Interviewer: What is the target, and where is the site?

Designer: It is an acyl carrier protein from Ilumatobacter sp. The site spans helical surfaces and neighboring loops, mixing acidic, polar and hydrophobic side chains. Every structure and binding outcome here is a prediction, with no measured affinity behind it.

Interviewer: The target sequence is: MDADALRAELRSFIATNFLFADVSSVDDEASLLTSGVIDSTGAMELISHLEELLGTSFPDDALVADNFDSVDKMLAFATPFLQ

The starting antibody Fv is: VH: EVQLVESGGGLVKPGGSLKLSCTASGFTFSSNAMSWVRQTPEKRLEWVAFIRARGDKTYYPDTVKGRFTISRDNAENTLYLQMSSLKSEDTAIYYCARDLVTSSSYWGLGTTLTVSS VL: DIQMTQSPSSLSASLGGRVTITCKASQDIRDNLAWYQHKPGKGPRLLIHYTSYLLPGIPSRFSGSGSGRDYSFSISNLEPEDVATYYCLQYYSLFSFGAGTKLELK

Backbone model:
């Protein structure tokens, strides 16, 4: 899976699983938590989906907002696991 | 192997009720949002219910709102659709579907509901 | 509710040819548009999501494009296995399918 395919997958996952206020699309750089698109439980659902896509389990110390609070941050974090 | 197996379809008179079940295996059911989608005799696909992985939020189109209730039992890996006040236009094949728009998308083979006098 | 207008309702085309199907949304759906293939006796199969991104295992002869309210899906180098009904699906706000396009080979 390349980075563009992962980006599309994350956008689609957010759109279908976090239907707050009937709007689920956000810019890739926008904070998912601050924007109210997800809460902490939603963040864990998103992390679990990313683990499934990459075929891995992230260490507990990597589960921080700097790694997962936007599509762009998730892609940057996930880049070493691609291929 | 991922499996979604729908059951509970049948013939019902208008105004009747029926509960569909969908048993899931081969994946972590509690981590996946689920939907019911139906195919009408005219071959239209219509989304009819959505439930988040935790079961904490549900959504419906106006056509079934107030008549259909989606629920899940994550301990039993089972999705449900309770249908009441059934109408002839509810006649369809009902599919249980995991995620409609990601690479995790998977559909069962469906169960048929016929609403006829 | 978002309405999806899918055209045409049916197509007939030759092997090796190219077809294009369109969907128009009643409002801007910000690229939240998927394409499904459905064959009798099988569950529907997701081909494309987020307008243009192929799912794993989907041949590159399938493609999607569009923005705003206007979206297109194309199949090039048509093969017998492409005989199916195709549906667009918007997922910007809840879910709405297009009416479907039945593809046949002449």
């Amino acid at each position: 899976m390349d980075a563009d395919a992962l980006r599309a997958e994350l956008r689609s996952f957010i759109a279908t699983n976090f239907l707050f206020a009937d709007v689920s699309s956000v810019d890739d750089e926008a904070s998912l938590l601050t924007s109210g698109v997800i809460d902490s439980t939603g963040a864990m659902e998103l992390i679990s989906h990313l683990e499934e896509l990459l075929g891995t389990s992230f260490p507990d110390d990597a589960l921080v907002a700097d790694n997962f609070d936007s599509v762009d941050k998730m892609l940057a974090f996930a880049t070493p696991f691609l291929q | 192997e991922v499996q979604l197996v729908e059951s509970g379809g049948g013939l019902v008179k208008p105004g009747g009720s029926l509960k569909l079940s969908c048993t899931a295996s081969g994946f972590t059911f509690s981590s996946n949002a689920m939907s019911w989608v139906r195919q009408t005799p005219e071959k239209r696909l219509e989304w009819v219910a959505f439930i988040r992985a935790r079961g904490d939020k549900t959504y419906y189109p106006d056509t079934v709102k107030g008549r259909f209730t989606i629920s899940r039992d994550n301990a039993e890996n089972t999705l449900y659709l309770q249908m009441s006040s059934l109408k002839s236009e509810d006649t369809a094949i009902y599919y249980c579907a995991r995620d409609l728009v990601t690479s995790s998308s998977y559909w069962g083979l469906g169960t048929t509901l016929t609403v006829s006098s | 509710d978002i309405q999806m207008t899918q055209s045409p309702s049916s197509l007939s085309a030759s092997l090796g040819g190219r077809v294009t199907i369109t969907c128009k949304a009643s409002q801007d759906i910000r690229d939240n548009l998927a394409w499904y293939q459905h064959k009798p006796g099988k569950g529907p199969r997701l081909l494309i999501h987020y307008t243009s991104y192929l799912l794993p295992g989907i041949p590159s002869r399938f493609s999607g494009s569009g923005s705003g309210r206007d979206y297109s899906f194309s199949i090039s180098n048509l093969e017998p296995e492409d005989v199916a009904t195709y549906y667009c699906l918007q997922y910007y706000s809840l879910f709405s399918f297009g009416a479907g396009t039945k593809l046949e080979l002449k």

Designer: Numbering runs sequentially along each chain. HC and LC mark heavy- and light-chain residues, and unprefixed residues are the target's. Each mutant is compared with the parent sequence, the best design so far.

Interviewer: What does HC A53L/V101W with LC L94F do?

Designer: It ranks worse. All three substitutions enlarge hydrophobic side chains in the binding loops, but the model places neither the start nor this mutant reliably, so contacts cannot explain the result.

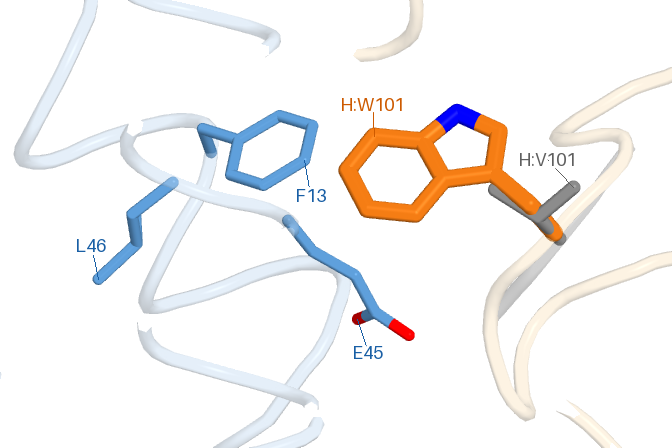
HC V101W near target F13, E45 and L46, with the old binder overlaid on the new pose, the old side chain gray, the new orange and target residues blue. Here and below, any dashes link polar atoms that lie close in one sampled model; the text counts only contacts that most of the models share.

Interviewer: And LC Y50F, in CDR-L2?

Designer: That is a poorer predicted binder. It keeps the aromatic ring and removes the hydroxyl. The pose is uncertain before and after, so I cannot point to a lost interaction.

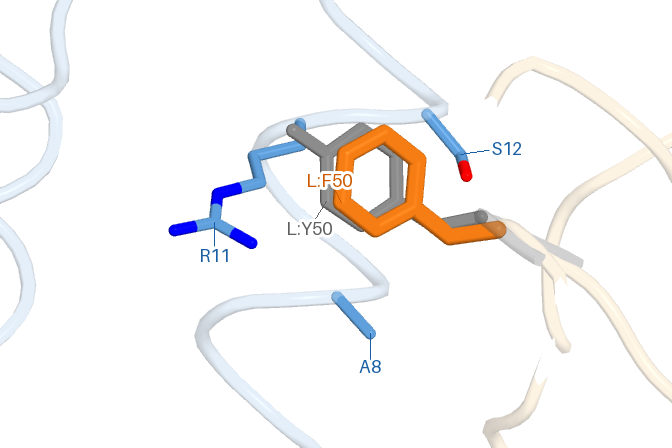
LC Y50F beside target A8, R11 and S12.

Interviewer: How does HC S31M/Y59F/S103A fare?

Designer: It outperforms the start in silico and becomes the parent sequence, now with a well-defined pose. HC M31 in CDR-H1 lies against E45 and S48, HC F59 in CDR-H2 rests on F20 and A21, and the backbone of HC A103 in CDR-H3 hydrogen-bonds to E9. Each substitution makes its position less polar, which may favor burial, but none can be credited individually.

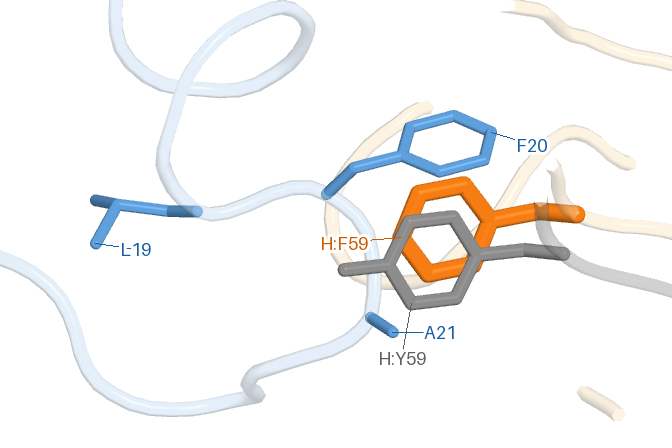
HC Y59F with target L19, F20 and A21.

Interviewer: What about HC A33Q with LC R30W/L94W?

Designer: It is far less likely to bind, by the model, and the pose becomes unreliable. In the parent sequence, HC A33 grazes N17, LC R30 hydrogen-bonds to S25, and LC L94 sits against F20 and A21 with a backbone hydrogen bond to F20. Crowding or a lost polar contact could be responsible.

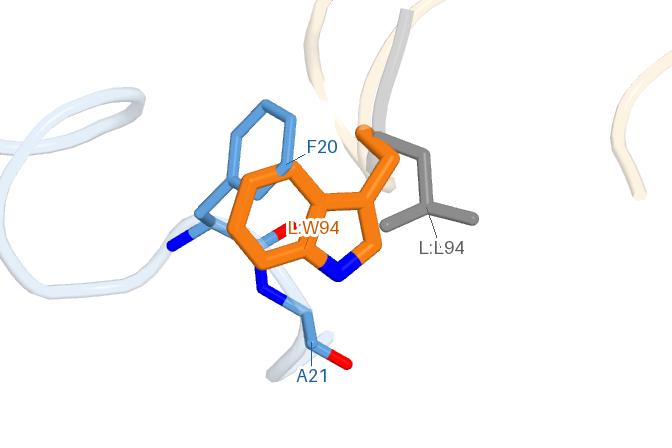
LC L94W overlaid on the earlier pose, near target F20 and A21.

Interviewer: What happens with LC Y92N, in CDR-L3?

Designer: It ranks far better and is carried forward. The tyrosine lies against V23 and hydrogen-bonds to its backbone, whereas asparagine only brushes F20 and D22. Meanwhile, LC R30 gains a hydrogen bond to the V23 backbone. My inference is that the smaller residue gives the arginine access to this target loop.

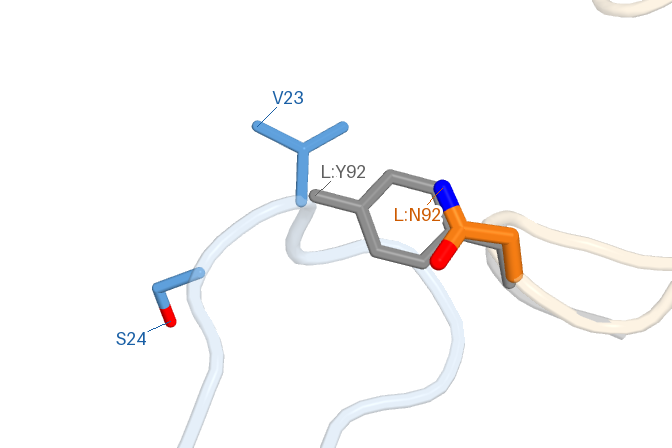
LC Y92N near target V23 and S24.

Interviewer: And HC S104G with LC R30K/N92Y?

Designer: That is predicted to be strongly deleterious. Glycine gives up HC S104's hydrogen bond to target H49, and lysine holds neither of LC R30's bonds to V23 and S25. The restored tyrosine returns to V23. New contacts from HC M31 to M44 and LC H49 to S12 do not compensate. Reversing the favorable asparagine substitution probably contributes, though the other losses may too.

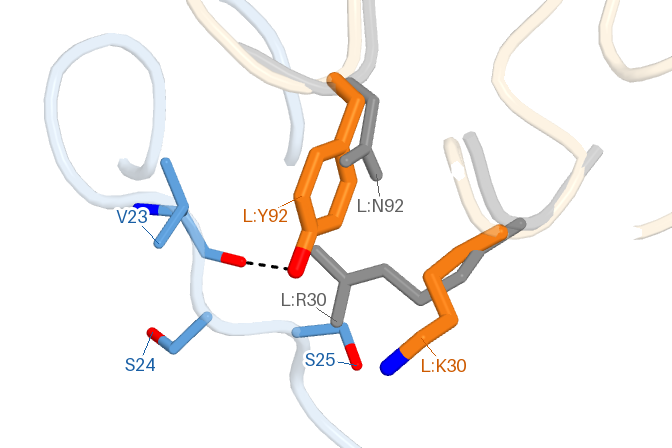
LC R30K/N92Y with target V23, S24 and S25.

Interviewer: What comes of HC R52Y/A53Y with LC S93G?

Designer: It underperforms badly in silico. HC Y52 turns a faint contact with N17 and F18 into packing, HC Y53 reaches T41 as well as E45, and both hydrogen-bond to the target backbone. However, HC M31 leaves S48, HC S104 loses target H49, and LC G93 retains only a trace of serine's light loop contacts. The rings may gain local contacts by displacing others.

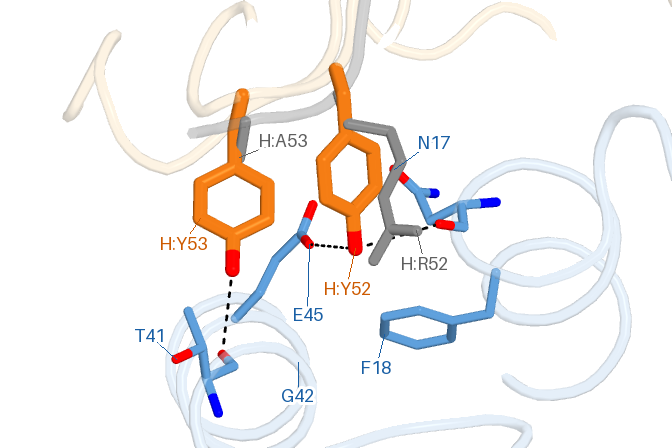
HC R52Y/A53Y among target N17, F18, T41 and E45.

Interviewer: How about LC L94G?

Designer: It is predicted to be roughly neutral, so the parent sequence keeps leucine. Glycine makes only glancing contact with F20 and A21, without leucine's packing or backbone hydrogen bond. Those interactions seem dispensable, perhaps because nearby aromatic residues also cover F20.

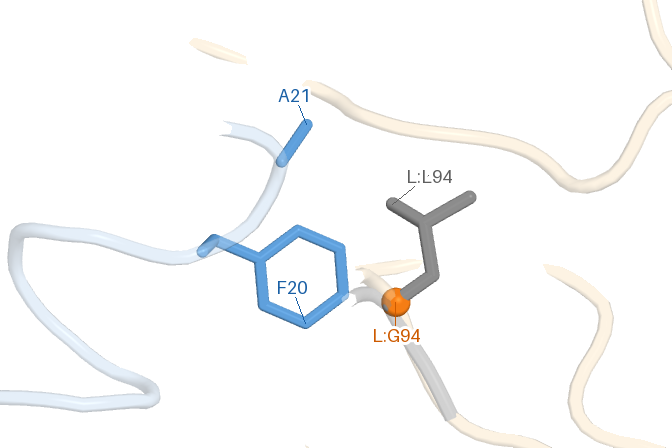
LC L94G beside target F20 and A21.

Interviewer: What is the result for HC F59V?

Designer: The mutant ranks worse. Valine still meets F20 but no longer reaches A21. LC L94 also loses its A21 contact and its bond to F20, while HC M31 picks up M44. A broad ring probably covers this hydrophobic patch better than a short, branched side chain.

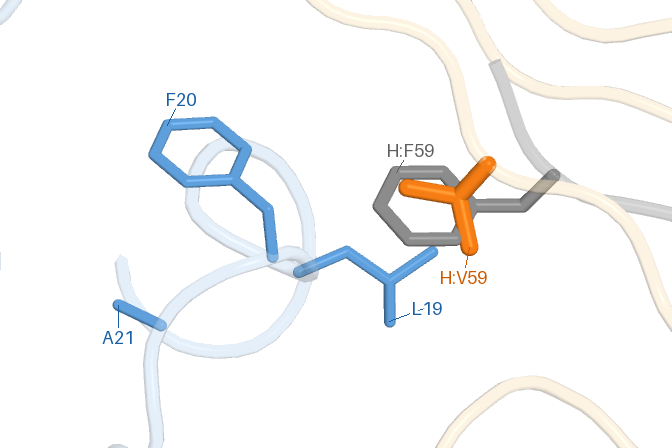
HC F59V with target L19, F20 and A21.

Interviewer: And LC Y53R, in CDR-L2?

Designer: It is a much poorer predicted binder. Tyrosine lies against D4 and A8 on the target's first helix, and with arginine no dependable pose remains. A positive charge might seem suited to D4, but the flat ring against the small alanine appears to matter more.

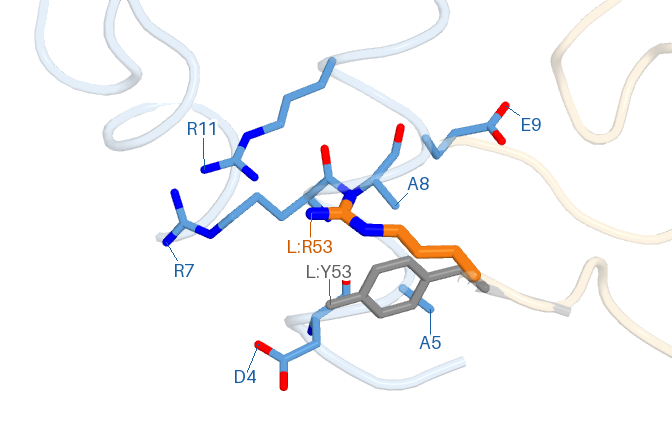
LC Y53R overlaid on the earlier pose, near target D4, A5, A8 and E9.

Interviewer: What does LC Y50R do?

Designer: By the model, it is far less likely to bind. Tyrosine rests on A8 and R11 and hydrogen-bonds to R11, while the mutant cannot be placed with confidence. Arginine removes the ring and would put like charges together, both plausible costs.

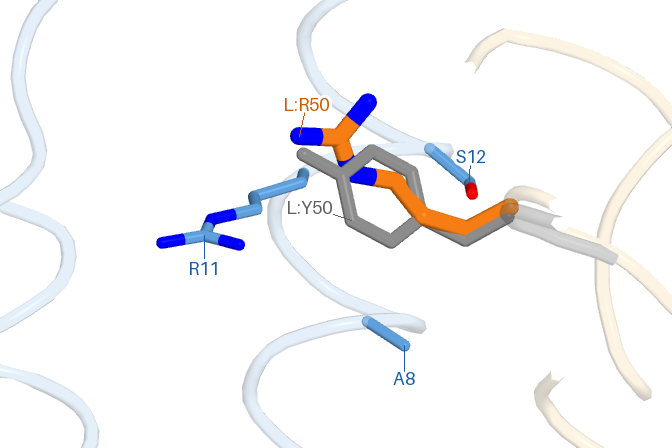
LC Y50R overlaid on the earlier pose, near target A8, R11 and S12.

Interviewer: How does HC F50V, in CDR-H2, compare?

Designer: It ranks far worse. Both residues pack against F20, so the contacts alone do not explain the drop. Valine may fill the space around that ring less completely.

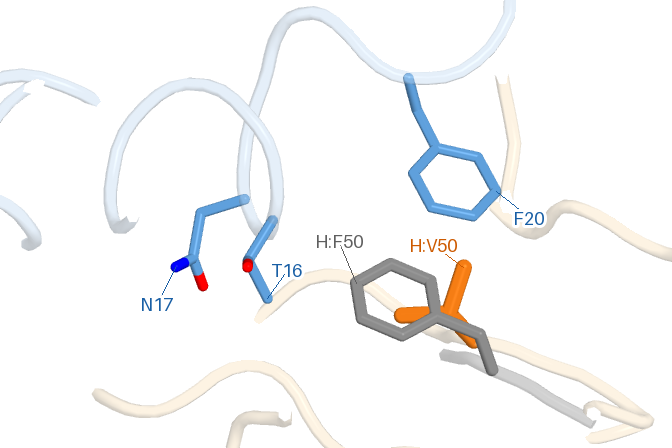
HC F50V near target T16, N17 and F20.

Interviewer: What about LC Y50S?

Designer: The model predicts it to be strongly deleterious. Serine only skims A8 and S12, losing tyrosine's hold on R11. LC Y91 also loses S12, and LC R30 loses S25, despite new contacts from HC M31, HC V101 and LC H49. Together with the earlier phenylalanine result, this suggests that neither a hydroxyl nor a ring alone replaces tyrosine.

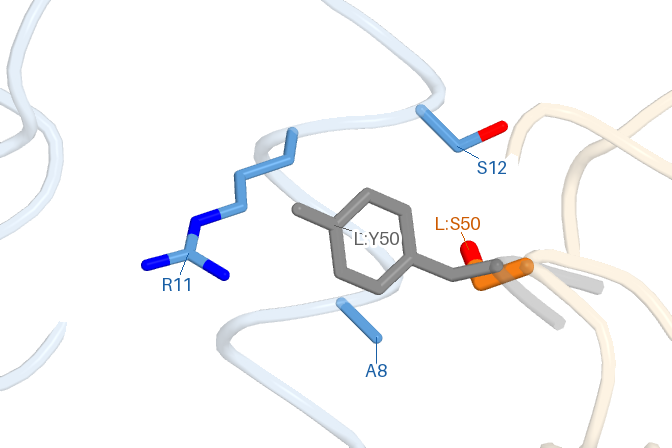
LC Y50S with target A8, R11 and S12.

Interviewer: And HC S104G with LC Y50R/Y91I?

Designer: That underperforms by a wide margin in silico, with no trustworthy pose. In the parent sequence, LC Y91 hydrogen-bonds to S12 and lies along S12, A15 and T16, while HC S104 bonds to target H49. LC Y50R is already very damaging alone, so the other substitutions cannot be judged.

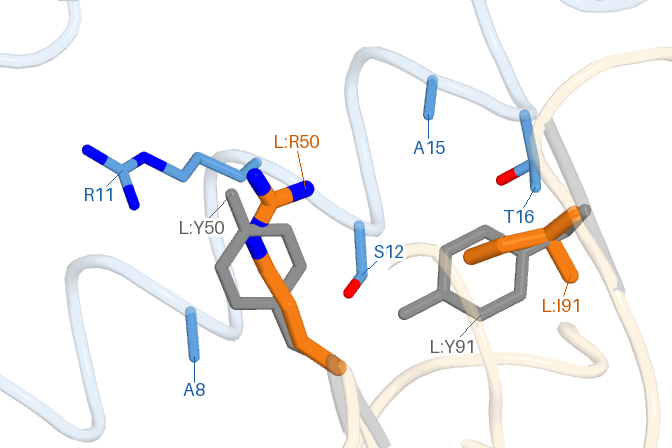
LC Y50R/Y91I overlaid on the earlier pose, near target R11, S12, A15 and T16.

Interviewer: How does HC V101L/S104N with LC Y50L fare?

Designer: It is a far poorer predicted binder, and its placement is uncertain. The substitutions alter HC V101's packing on S12 and T16, HC S104's bond to target H49, and LC Y50's contacts with A8 and R11. Leucine offers R11 neither ring nor hydroxyl, which fits the earlier pattern, but this mutant does not isolate the cause.

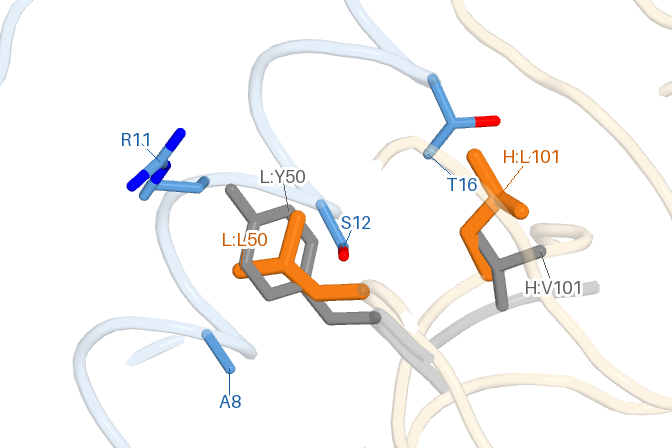
HC V101L and LC Y50L near target A8, R11, S12 and T16.

Interviewer: What happens with LC F95Y, in CDR-L3?

Designer: It is predicted to be beneficial and joins the parent sequence. Both rings pack against T16 and F20, and no new target hydrogen bond appears, leaving the gain unexplained by contacts. The hydroxyl may suit a partly polar environment.

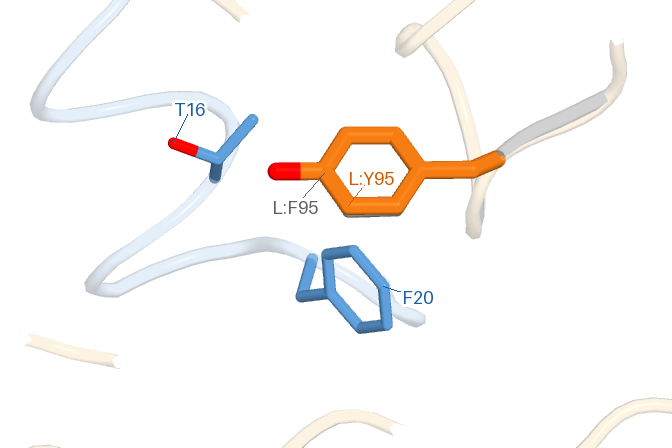
LC F95Y beside target T16 and F20.

Interviewer: And LC Y53R on this parent sequence?

Designer: It again ranks far worse. The tyrosine's packing on D4 and A8 gives way to an unreliable pose, so the preference for the ring seems to hold in both backgrounds.

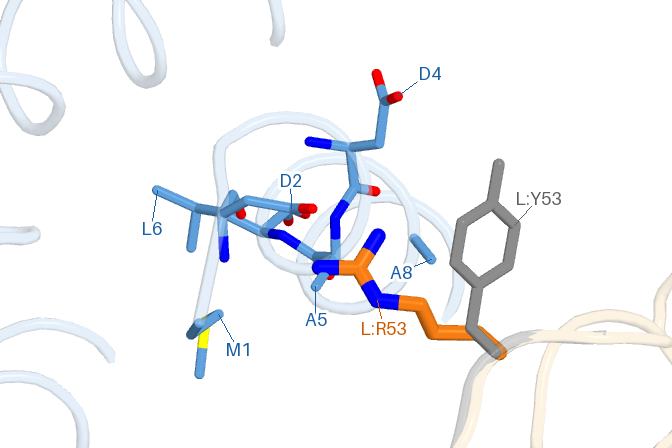
LC Y53R overlaid on the earlier pose, near target D4, A5 and A8.

Interviewer: What does HC A33N, in CDR-H1, do?

Designer: It is less likely to bind, by the model. Alanine scarcely reaches N17, while asparagine packs against it and forms a hydrogen bond. The added contact does not explain the decline, though burying an amide may cost more than the bond repays.

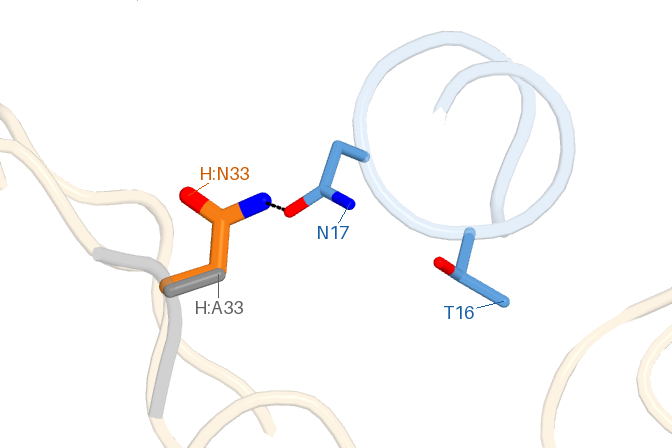
HC A33N with target T16 and N17.

Interviewer: Which design is best overall?

Designer: The one carrying HC S31M/Y59F/S103A and LC Y92N/F95Y. It ranks far better than the start and has a confidently predicted interface.

Its sequence is: VH: EVQLVESGGGLVKPGGSLKLSCTASGFTFSMNAMSWVRQTPEKRLEWVAFIRARGDKTFYPDTVKGRFTISRDNAENTLYLQMSSLKSEDTAIYYCARDLVTASSYWGLGTTLTVSS VL: DIQMTQSPSSLSASLGGRVTITCKASQDIRDNLAWYQHKPGKGPRLLIHYTSYLLPGIPSRFSGSGSGRDYSFSISNLEPEDVATYYCLQYNSLYSFGAGTKLELK

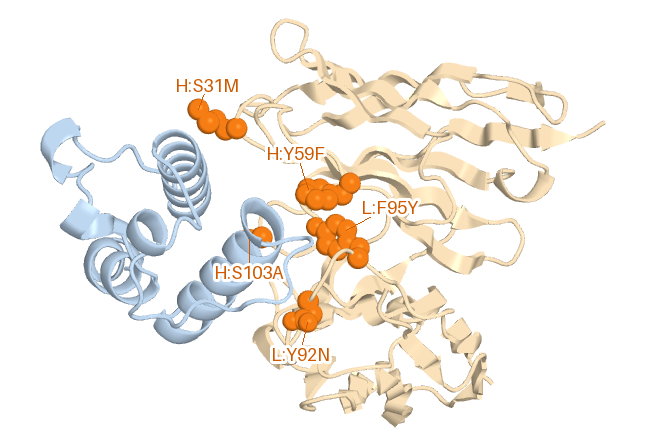
The final complex, with the target pale blue, the binder pale orange and side chains differing from the start as orange spheres.

Interviewer: So what does this target want from a binder?

Designer: The predictions favor aromatic coverage of two patches. On the first helix, tyrosines at LC 50 and LC 53 cover D4, A8 and R11, with LC Y91 continuing along S12 to T16. Around F20, they favor phenylalanines at HC 50 and HC 59 and tyrosine at LC 95, alongside framework HC W47. LC 94 tolerates glycine, and asparagine beats tyrosine at LC 92, apparently letting LC R30 reach the V23 to S25 loop.

The modelled interface also pairs HC R54 with D39 and E45, and HC R98 with E52, though no mutant tests these salt bridges. HC M31, A103 and S104 add contacts whose individual value is unknown.

The predictions argue against arginine at LC 50 or LC 53, shrinking the rings at HC 50 or HC 59, and asparagine in place of HC A33. An extra contact alone does not make a better predicted binder.